Biochemist: The target is the protein-export chaperone SecB from Paenibacillus.

Target sequence: MLAAIQLKHYYVSNIQFKYSPDSEDIQNKNVEFSHDINYGEDDNVTVILSCKISDDAGLLLDVTLIGYFEVTFDGEDEEKRGYNVKDLCERNTLSILFPYLRSTISDVSVKANTEPIILPTINIVQLIEEQKERIVEEQKERDSETSL

Starting minibinder: GLELIIILPDGREIRFRFEIEEDEDGNLYFIIRVEFEGEEYVTIIQLDPDGDLDEDLIRDHAALQINAYYDFFNDEDDEFYIEDFLPNFKLVR

Co-folded model of the target and the binder:
């Protein structure tokens, strides 16, 4: 067994929802993910996954999950195989939390009786990587403009 | 349990086994076993002990893990999404 990942428990640590209908009807939504992975003792890993959804019409939905995992892996084969097993574990922990993130966001939007908000993809790791690439490109553009 | 074999573009096989297990204390677990190139990877997700089995949640977990392992092992620049798997995925204990 090269790696074992177990979700022990999770909870939703923050739900913030605001809607102000005074704004113009604008359909542009900004969806931003953030995460953090903290390695503890005895193979304990704490993973934080957040999603912030906002638009110009005064919608704000901000949800944070905290997952408590036990992660074990055999790092000795990493060089032989060309795989970073730690990267695999980090990807998979985010993927484990995503269904709960999606469900929480959907439930809040339905309960608020606004348009339903359903996260559109099942590959949370790919979404986070695409978001990082956009943020890096935007920062490069701002840095270039500022230095001039 | 359900078994699934995904074949990468280069012909290598990823073998998935999905199970729901109950321990002696009544805790429920969704277990995903992945075999690739002679190695085994195991994901264990404790389910809500107070709820009924949620087939949509189980499908979501399965699809997300399949996509994650595919992306991790695949050396090609292709897109793989098992979204059509979700509506028909049914796991029996």
């Amino acid at each position: 067994m090269l790696a074992a990942i177990q979700l022990k428990h999770y909870y939703v640590s923050n739900i913030q929802f605001k809607y102000s209908p005074d704004s113009e009807d604008i359909q542009n939504k900004n969806v931003e993910f953030s995460h953090d992975i903290n390695y503890g003792e005895d193979d304990n890993v704490t993973v934080i996954l957040s999603c912030k959804i906002s638009d110009d019409a005064g919608l704000l939905l901000d949800v944070t999950l905290i997952g408590y995992f036990e992660v074990t892996f055999d790092g000795e084969d990493e060089e032989k195989r060309g795989y970073n097993v730690k990267d695999l574990c980090e990807r998979n922990t985010l993927s484990i939390l995503f269904p709960y993130l999606r469900s929480t966001i959907s439930d809040v939007s339905v309960k608020a009786n606004t348009e339903p908000i359903i996260l559109p993809t099942i590959n949370i790791v790919q979404l986070i990587e695409e978001q990082k690439e956009r943020i890096v490109e935007e920062q490069k553009e701002r840095d270039s403009e500022t230095s001039l | 349990g359900l078994e699934l074999i995904i074949i990468l573009p280069d012909g290598r096989e990823i073998r998935f086994r999905f199970e729901i297990e109950e321990d002696e204390d009544g805790n429920l677990y969704f277990i995903i076993r992945v075999e690739f190139e002679g190695e085994e990877y195991v994901t264990i997700i404790q389910l809500d002990p107070d709820g009924d089995l949620d087939e949509d949640l189980i499908r979501d977990h399965a699809a997300l893990q399949i996509n994650a392992y595919y992306d991790f092992f695949n050396d090609e620049d292709d897109e793989f999404y098992i979204e059509d798997f979700l509506p028909n995925f049914k796991l029996v204990r």

Structural biologist: Every structure and binding outcome here is a computed prediction, not a measurement.

Biochemist: The binder's Ala68, on its first helix, only grazes the target's Asn92 and Ser95. How would A68D fare against the starting design?

Structural biologist: Likely better, so it becomes the current lead. Asp68 hydrogen-bonds to Asn92, as does the binder's Thr43, while its Gln65 and Tyr69 give up some contacts there. A polar partner seems to suit that target amide.

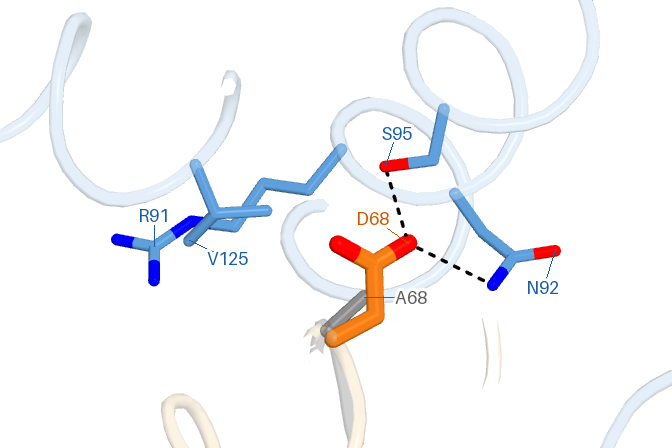
A68D beside Arg91, Asn92 and Ser95, with the old side chain gray, the new one orange and target residues blue. Only one of the repeated predictions is pictured each time, with dashes for its possible hydrogen bonds; the discussion ignores those that don't recur across predictions.

Biochemist: On the same helix, Leu64 rests against the target's Phe98 and Pro99, and Tyr69 against its Leu88. Are L64V and Y69R a good idea?

Structural biologist: A bad one; predicted binding drops sharply. The binder docks differently, and neither new residue holds a steady contact. Losing both nonpolar contacts probably unseats the helix, though their shares can't be separated.

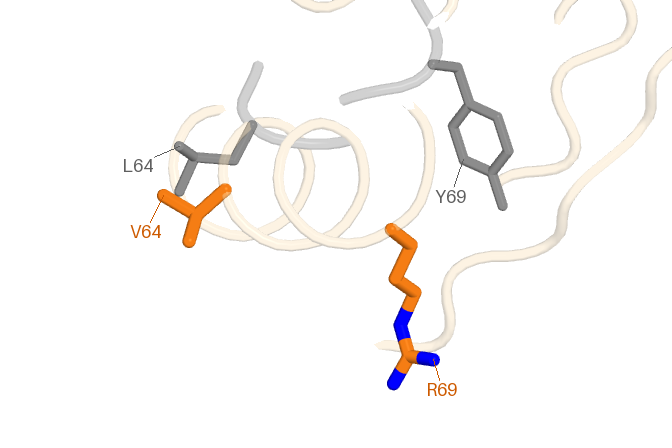
L64V and Y69R, with the old binder laid onto the new pose and no target residue near enough to draw.

Biochemist: Glu39, on the binder's fourth strand, touches the target's Leu2. Would you keep E39D or drop it?

Structural biologist: Either way; predicted binding hardly shifts, so the lead stays. Asp39 retains Leu2 and adds a salt bridge to the target's Arg81 and a hydrogen bond to its Tyr83. Water may compete for these, leaving little net gain.

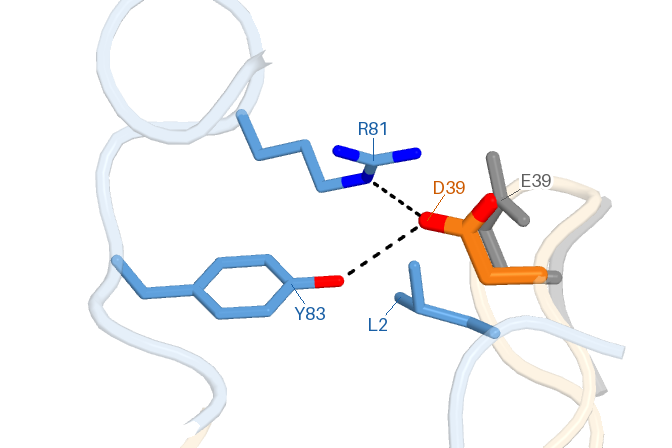
E39D with the target's Leu2, Arg81 and Tyr83.

Biochemist: The binder's Val42 touches the target's Met1 and pairs through its backbone with Ala3 and Ile5, while its Phe73 leans on the target's Tyr83. Characterise V42P with F73L.

Structural biologist: Strongly unfavourable in the prediction, so both are dropped. Pro42 touches Ala3, Ile5 and Leu88, but its backbone bonds vanish, as does the one from the binder's Glu40 to Leu2. Leu73 has no steady partner. Proline lacks an amide hydrogen and probably disrupts the strand pairing, though the lost aromatic contact may also matter.

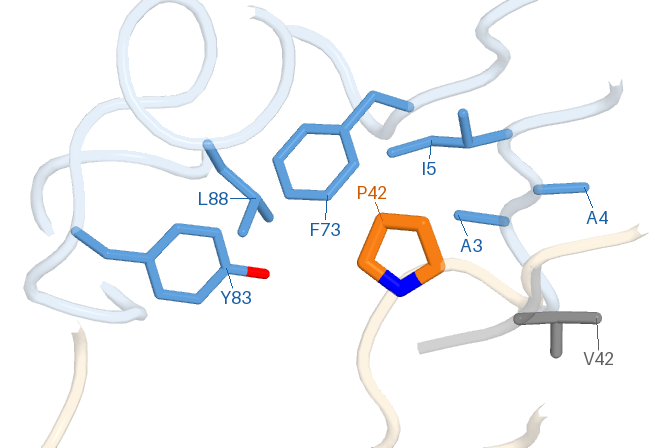
V42P near the target's Ala3, Ile5 and Leu88, with the old binder laid onto the new pose.

Biochemist: The binder's His61 sits against the target's Ile96, Pro99 and Tyr100, hydrogen-bonding to the last, and Leu64 covers Phe98 and Pro99. Do H61N and L64K weaken or strengthen binding?

Structural biologist: They are predicted to weaken it greatly, and neither is kept. No reliable docking emerges, so there are no new contacts to describe. Removing a ring and placing a charge by this largely nonpolar patch could each be costly.

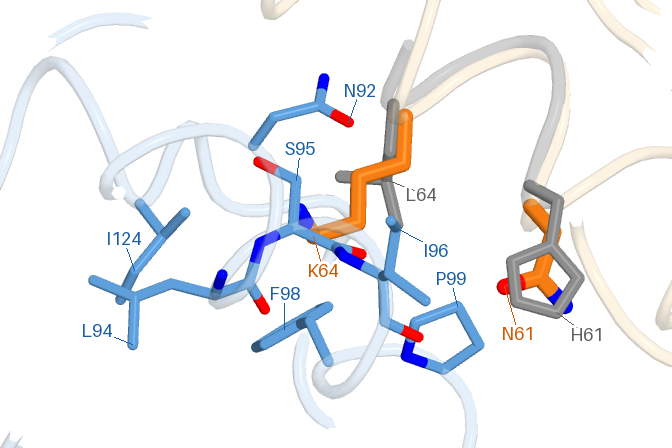
H61N and L64K laid onto the earlier design's pose, near the target's Ile96, Phe98 and Pro99.

Biochemist: Back to the binder's Glu39, beside the target's Leu2. Is E39Y expected to keep, gain or lose binding?

Structural biologist: Likely to keep it, leaving the lead unchanged. Tyr39 lies against Leu2 and Arg81, and nearby contacts reshuffle. Since acidic and aromatic side chains serve about equally, this position appears permissive.

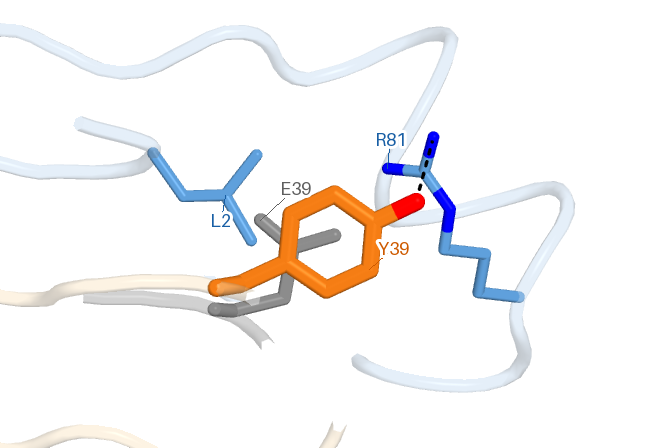
E39Y with the target's Leu2 and Arg81.

Biochemist: The binder's helical Leu57 meets the target's Tyr100, and Leu64 meets Phe98 and Pro99. How would L57Y with L64Y compare with the current lead?

Structural biologist: Likely far worse, so they are discarded. Tyr57 trades Tyr100 for a hydrogen bond and contact with the target's Ser103, while Tyr64 keeps its partners and adds Thr121. The contacts don't explain so large a loss; two bulky rings may simply fit poorly.

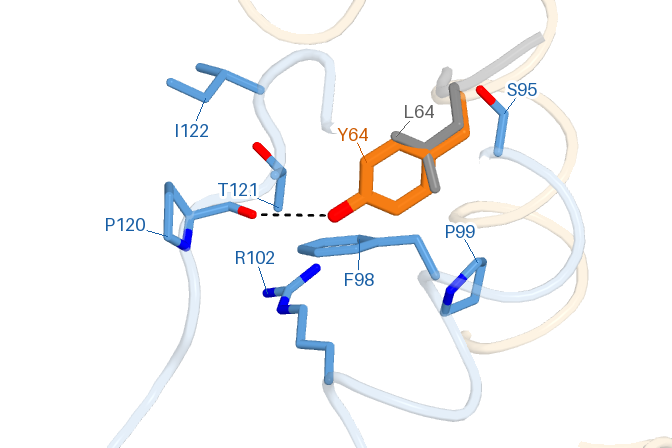
L64Y with the target's Phe98, Pro99 and Thr121.

Biochemist: The binder's Glu40 makes a backbone hydrogen bond to the target's Leu2. Is E40T a good or bad idea?

Structural biologist: Neither, really. Predicted binding holds steady, and the lead stands. Thr40 makes the same bond, which presumably depends little on the side chain.

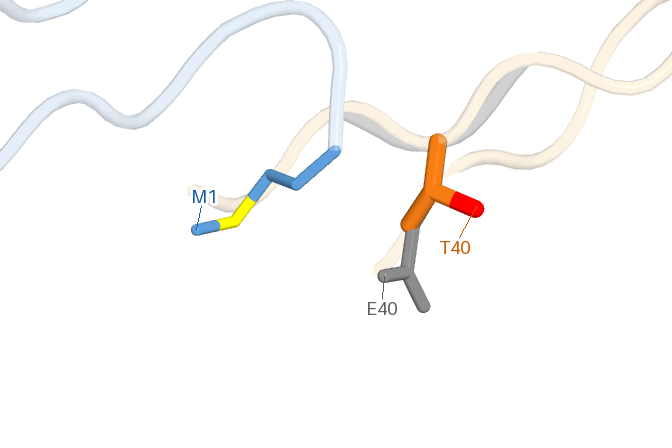
E40T near the target's Met1.

Biochemist: On that strand, Glu39 touches the target's Leu2 and Ile45 its Ile96. Keep or drop E39W with I45A?

Structural biologist: Drop it; modelled binding suffers. Trp39 reaches the target's Leu2, Asp77 and Arg81, but Ala45 only brushes Leu7, Ile96 and Tyr100. Given the tolerance at 39, I suspect the lost bulk at 45, though it isn't tested alone.

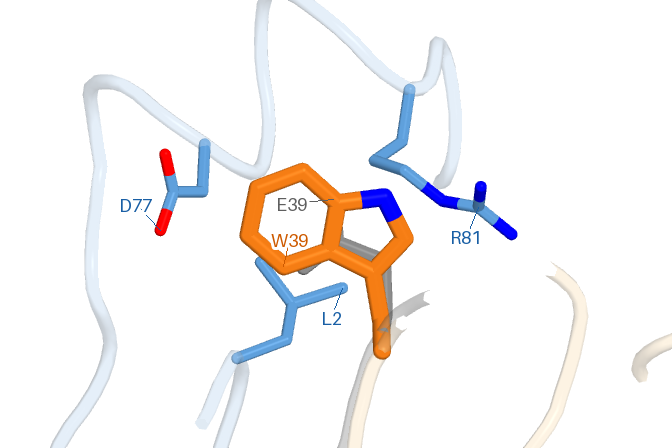
E39W with the target's Leu2, Asp77 and Arg81.

Biochemist: The binder's Asp60 touches the target's Pro99 and forms a salt bridge with Arg102. What is the effect of D60Y together with E39V, at the Leu2 contact?

Structural biologist: Unfavourable: computed binding falls, and the pair is set aside. Val39 still touches Leu2. Tyr60 spreads over the target's Phe98, Pro99, Arg102 and Ile122 and bonds to the Thr121 backbone, but the salt bridge goes, and the binder's Leu64 loses Phe98. The added surface may not repay those losses.

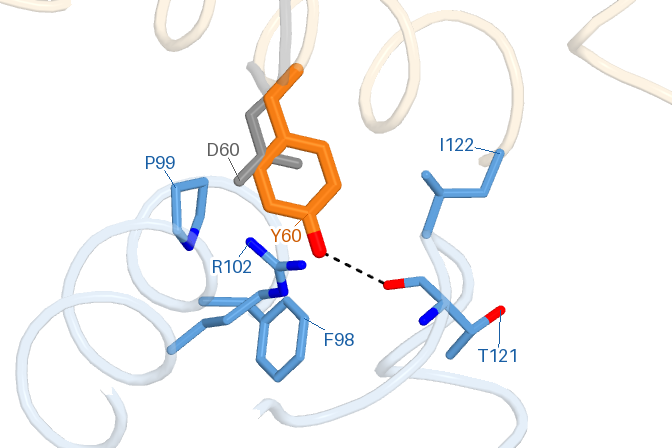
D60Y with the target's Phe98, Pro99, Arg102, Thr121 and Ile122.

Biochemist: The binder's Leu64 contacts the target's Phe98 and Pro99, and Asp68 bonds to Asn92. Do L64Q and D68Y weaken or strengthen binding?

Structural biologist: They strengthen it in the prediction, giving a new lead. Gln64 keeps both partners and hydrogen-bonds to the target's Ile122 backbone. Tyr68 bonds to the Leu88 backbone and lies against Leu88, Arg91, Asn92, Ser95 and Val125. Glutamine may suit a spot where nonpolar surface meets exposed backbone, and the ring covers more target, but either could be responsible.

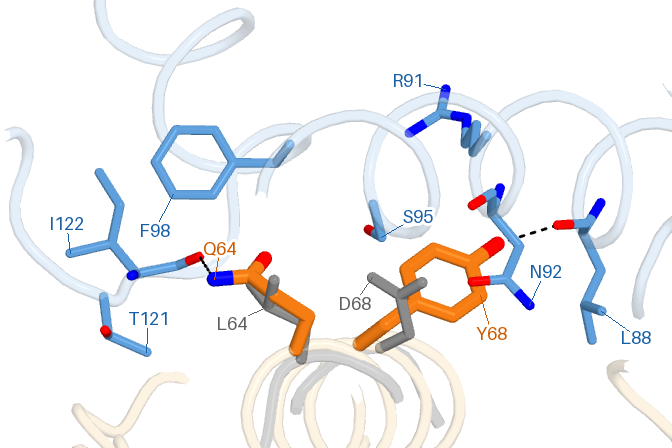
L64Q and D68Y with the target's Leu88, Asn92, Phe98 and Ile122.

Biochemist: Ala63, in the binder's first helix, has no steady target contact, and Glu83, in its second, skims the target's Thr121. Should A63P with E83M keep, gain or lose binding?

Structural biologist: Likely lose it, so the lead is retained. Both new residues only graze Thr121. The contacts say little, but proline may distort the helix that carries much of the interface.

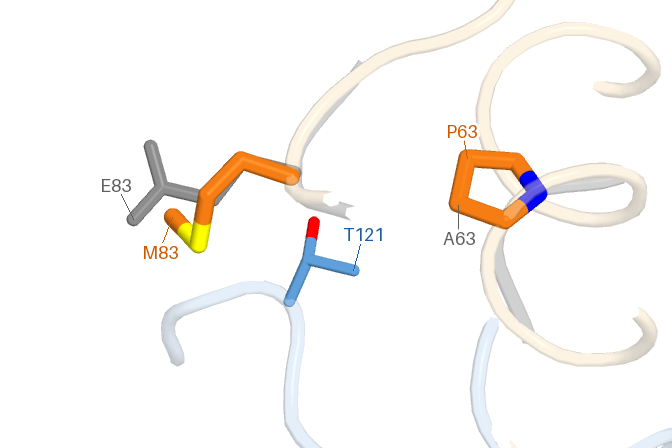
A63P and E83M near the target's Thr121.

Biochemist: The binder's Ile44 pairs with the backbone of the target's Ile5 and Leu7 and touches Gln6, while Gln65 hydrogen-bonds to Asn92. How would I44H with Q65L fare?

Structural biologist: Likely much worse than the current lead, which stays. His44 preserves those contacts, but Leu65 scarcely reaches Asn92 or Ile96, and the binder's Val42 loses the target's Ala4. Depriving Asn92 of a polar partner is a plausible cause, though histidine may also suit the strand less well.

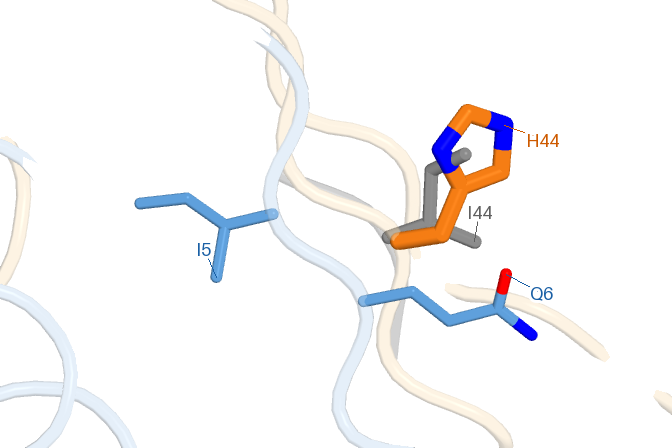
I44H with the target's Ile5 and Gln6.

Biochemist: In the current lead, the strand residue Gln46 just brushes the target's Leu7, Lys8 and Tyr100, and the helical Asn67 has a backbone hydrogen bond to Asn123. Are Q46P and N67L a good idea?

Structural biologist: Yes, predicted affinity rises, and both join the lead. Pro46 settles against Leu7, and Leu67 against the target's Thr121 and Ile122. The binder's Gln64 gains a bond to Arg102, and its Asp71 touches Gln126. Added nonpolar contact at either site could explain it. Proline is probably tolerated because position 46, unlike 42, has no steady backbone pairing to lose by now.

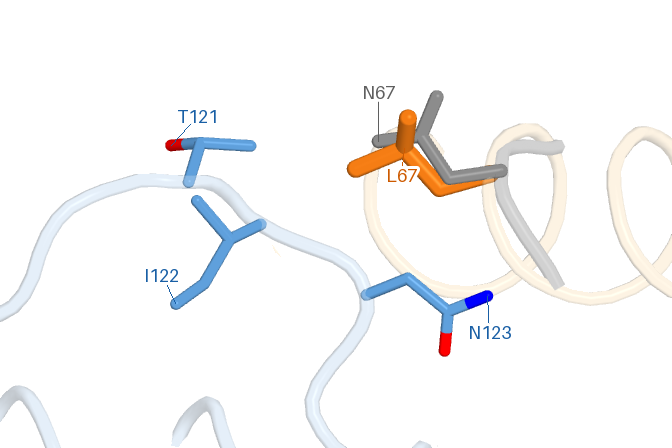
N67L with the target's Thr121, Ile122 and Asn123.

Biochemist: The binder's Tyr68 bonds to the backbone of the target's Leu88 and Asn92 and also touches Arg91, Ser95 and Val125. Keep or drop Y68N?

Structural biologist: Either way; predicted binding is about the same, so tyrosine stays. Asn68 touches only Arg91 and Ser95, but the binder's Thr43 regains its bond to Asn92, and Leu67 makes a backbone bond to Asn123. These may compensate; the large ring appears dispensable.

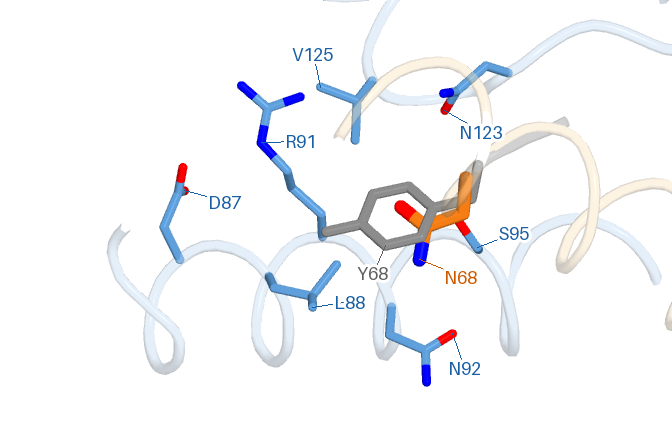
Y68N with the target's Leu88, Arg91, Asn92 and Ser95.

Biochemist: Which design is best overall?

Structural biologist: The one carrying Q46P, L64Q, N67L and A68Y, the last by way of aspartate. It is predicted to bind far better than the start, with a confidently modelled interface.

Final sequence: GLELIIILPDGREIRFRFEIEEDEDGNLYFIIRVEFEGEEYVTIIPLDPDGDLDEDLIRDHAAQQILYYYDFFNDEDDEFYIEDFLPNFKLVR

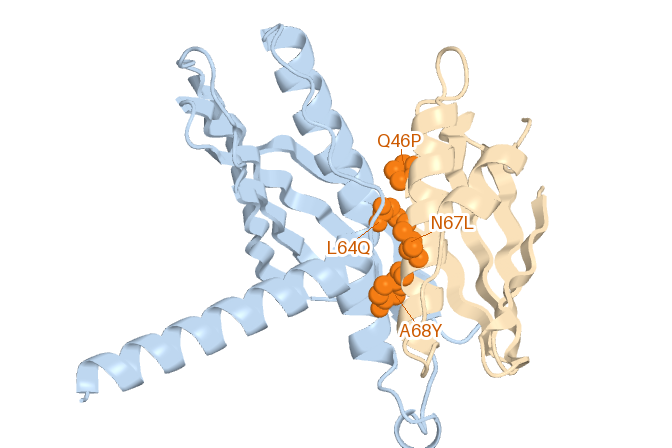
The final complex, with the target pale blue, the binder pale orange and side chains that differ from the start as orange spheres.

Biochemist: What does this target want from a binder?

Structural biologist: The predictions favor a strand and a helix working together. Binder residues 40, 42 and 44 pair with the target's backbone from Leu2 to Leu7, with a sizeable nonpolar residue at 45 and a small one at 46.

Along the helix, they favor Leu57 and His61 against the target's Tyr100, an acid at 60 for Arg102, glutamine at 64 beside Phe98 and Pro99, a polar 65 for Asn92, and leucine at 67 against Ile122. Position 68 does well with a side chain capable of hydrogen bonding, large or small, and aromatics at 69, 72 and 73 cover the target's Tyr83 and Leu88. Positions 39 and 40 appear to offer some freedom.

They disfavor proline in the paired strand or mid-helix, trimming the nonpolar contacts, lysine at 64 or arginine at 69, and crowding 57, 60 or 64 with tyrosine. Those warnings come from paired substitutions, so the blame at any one position remains an inference.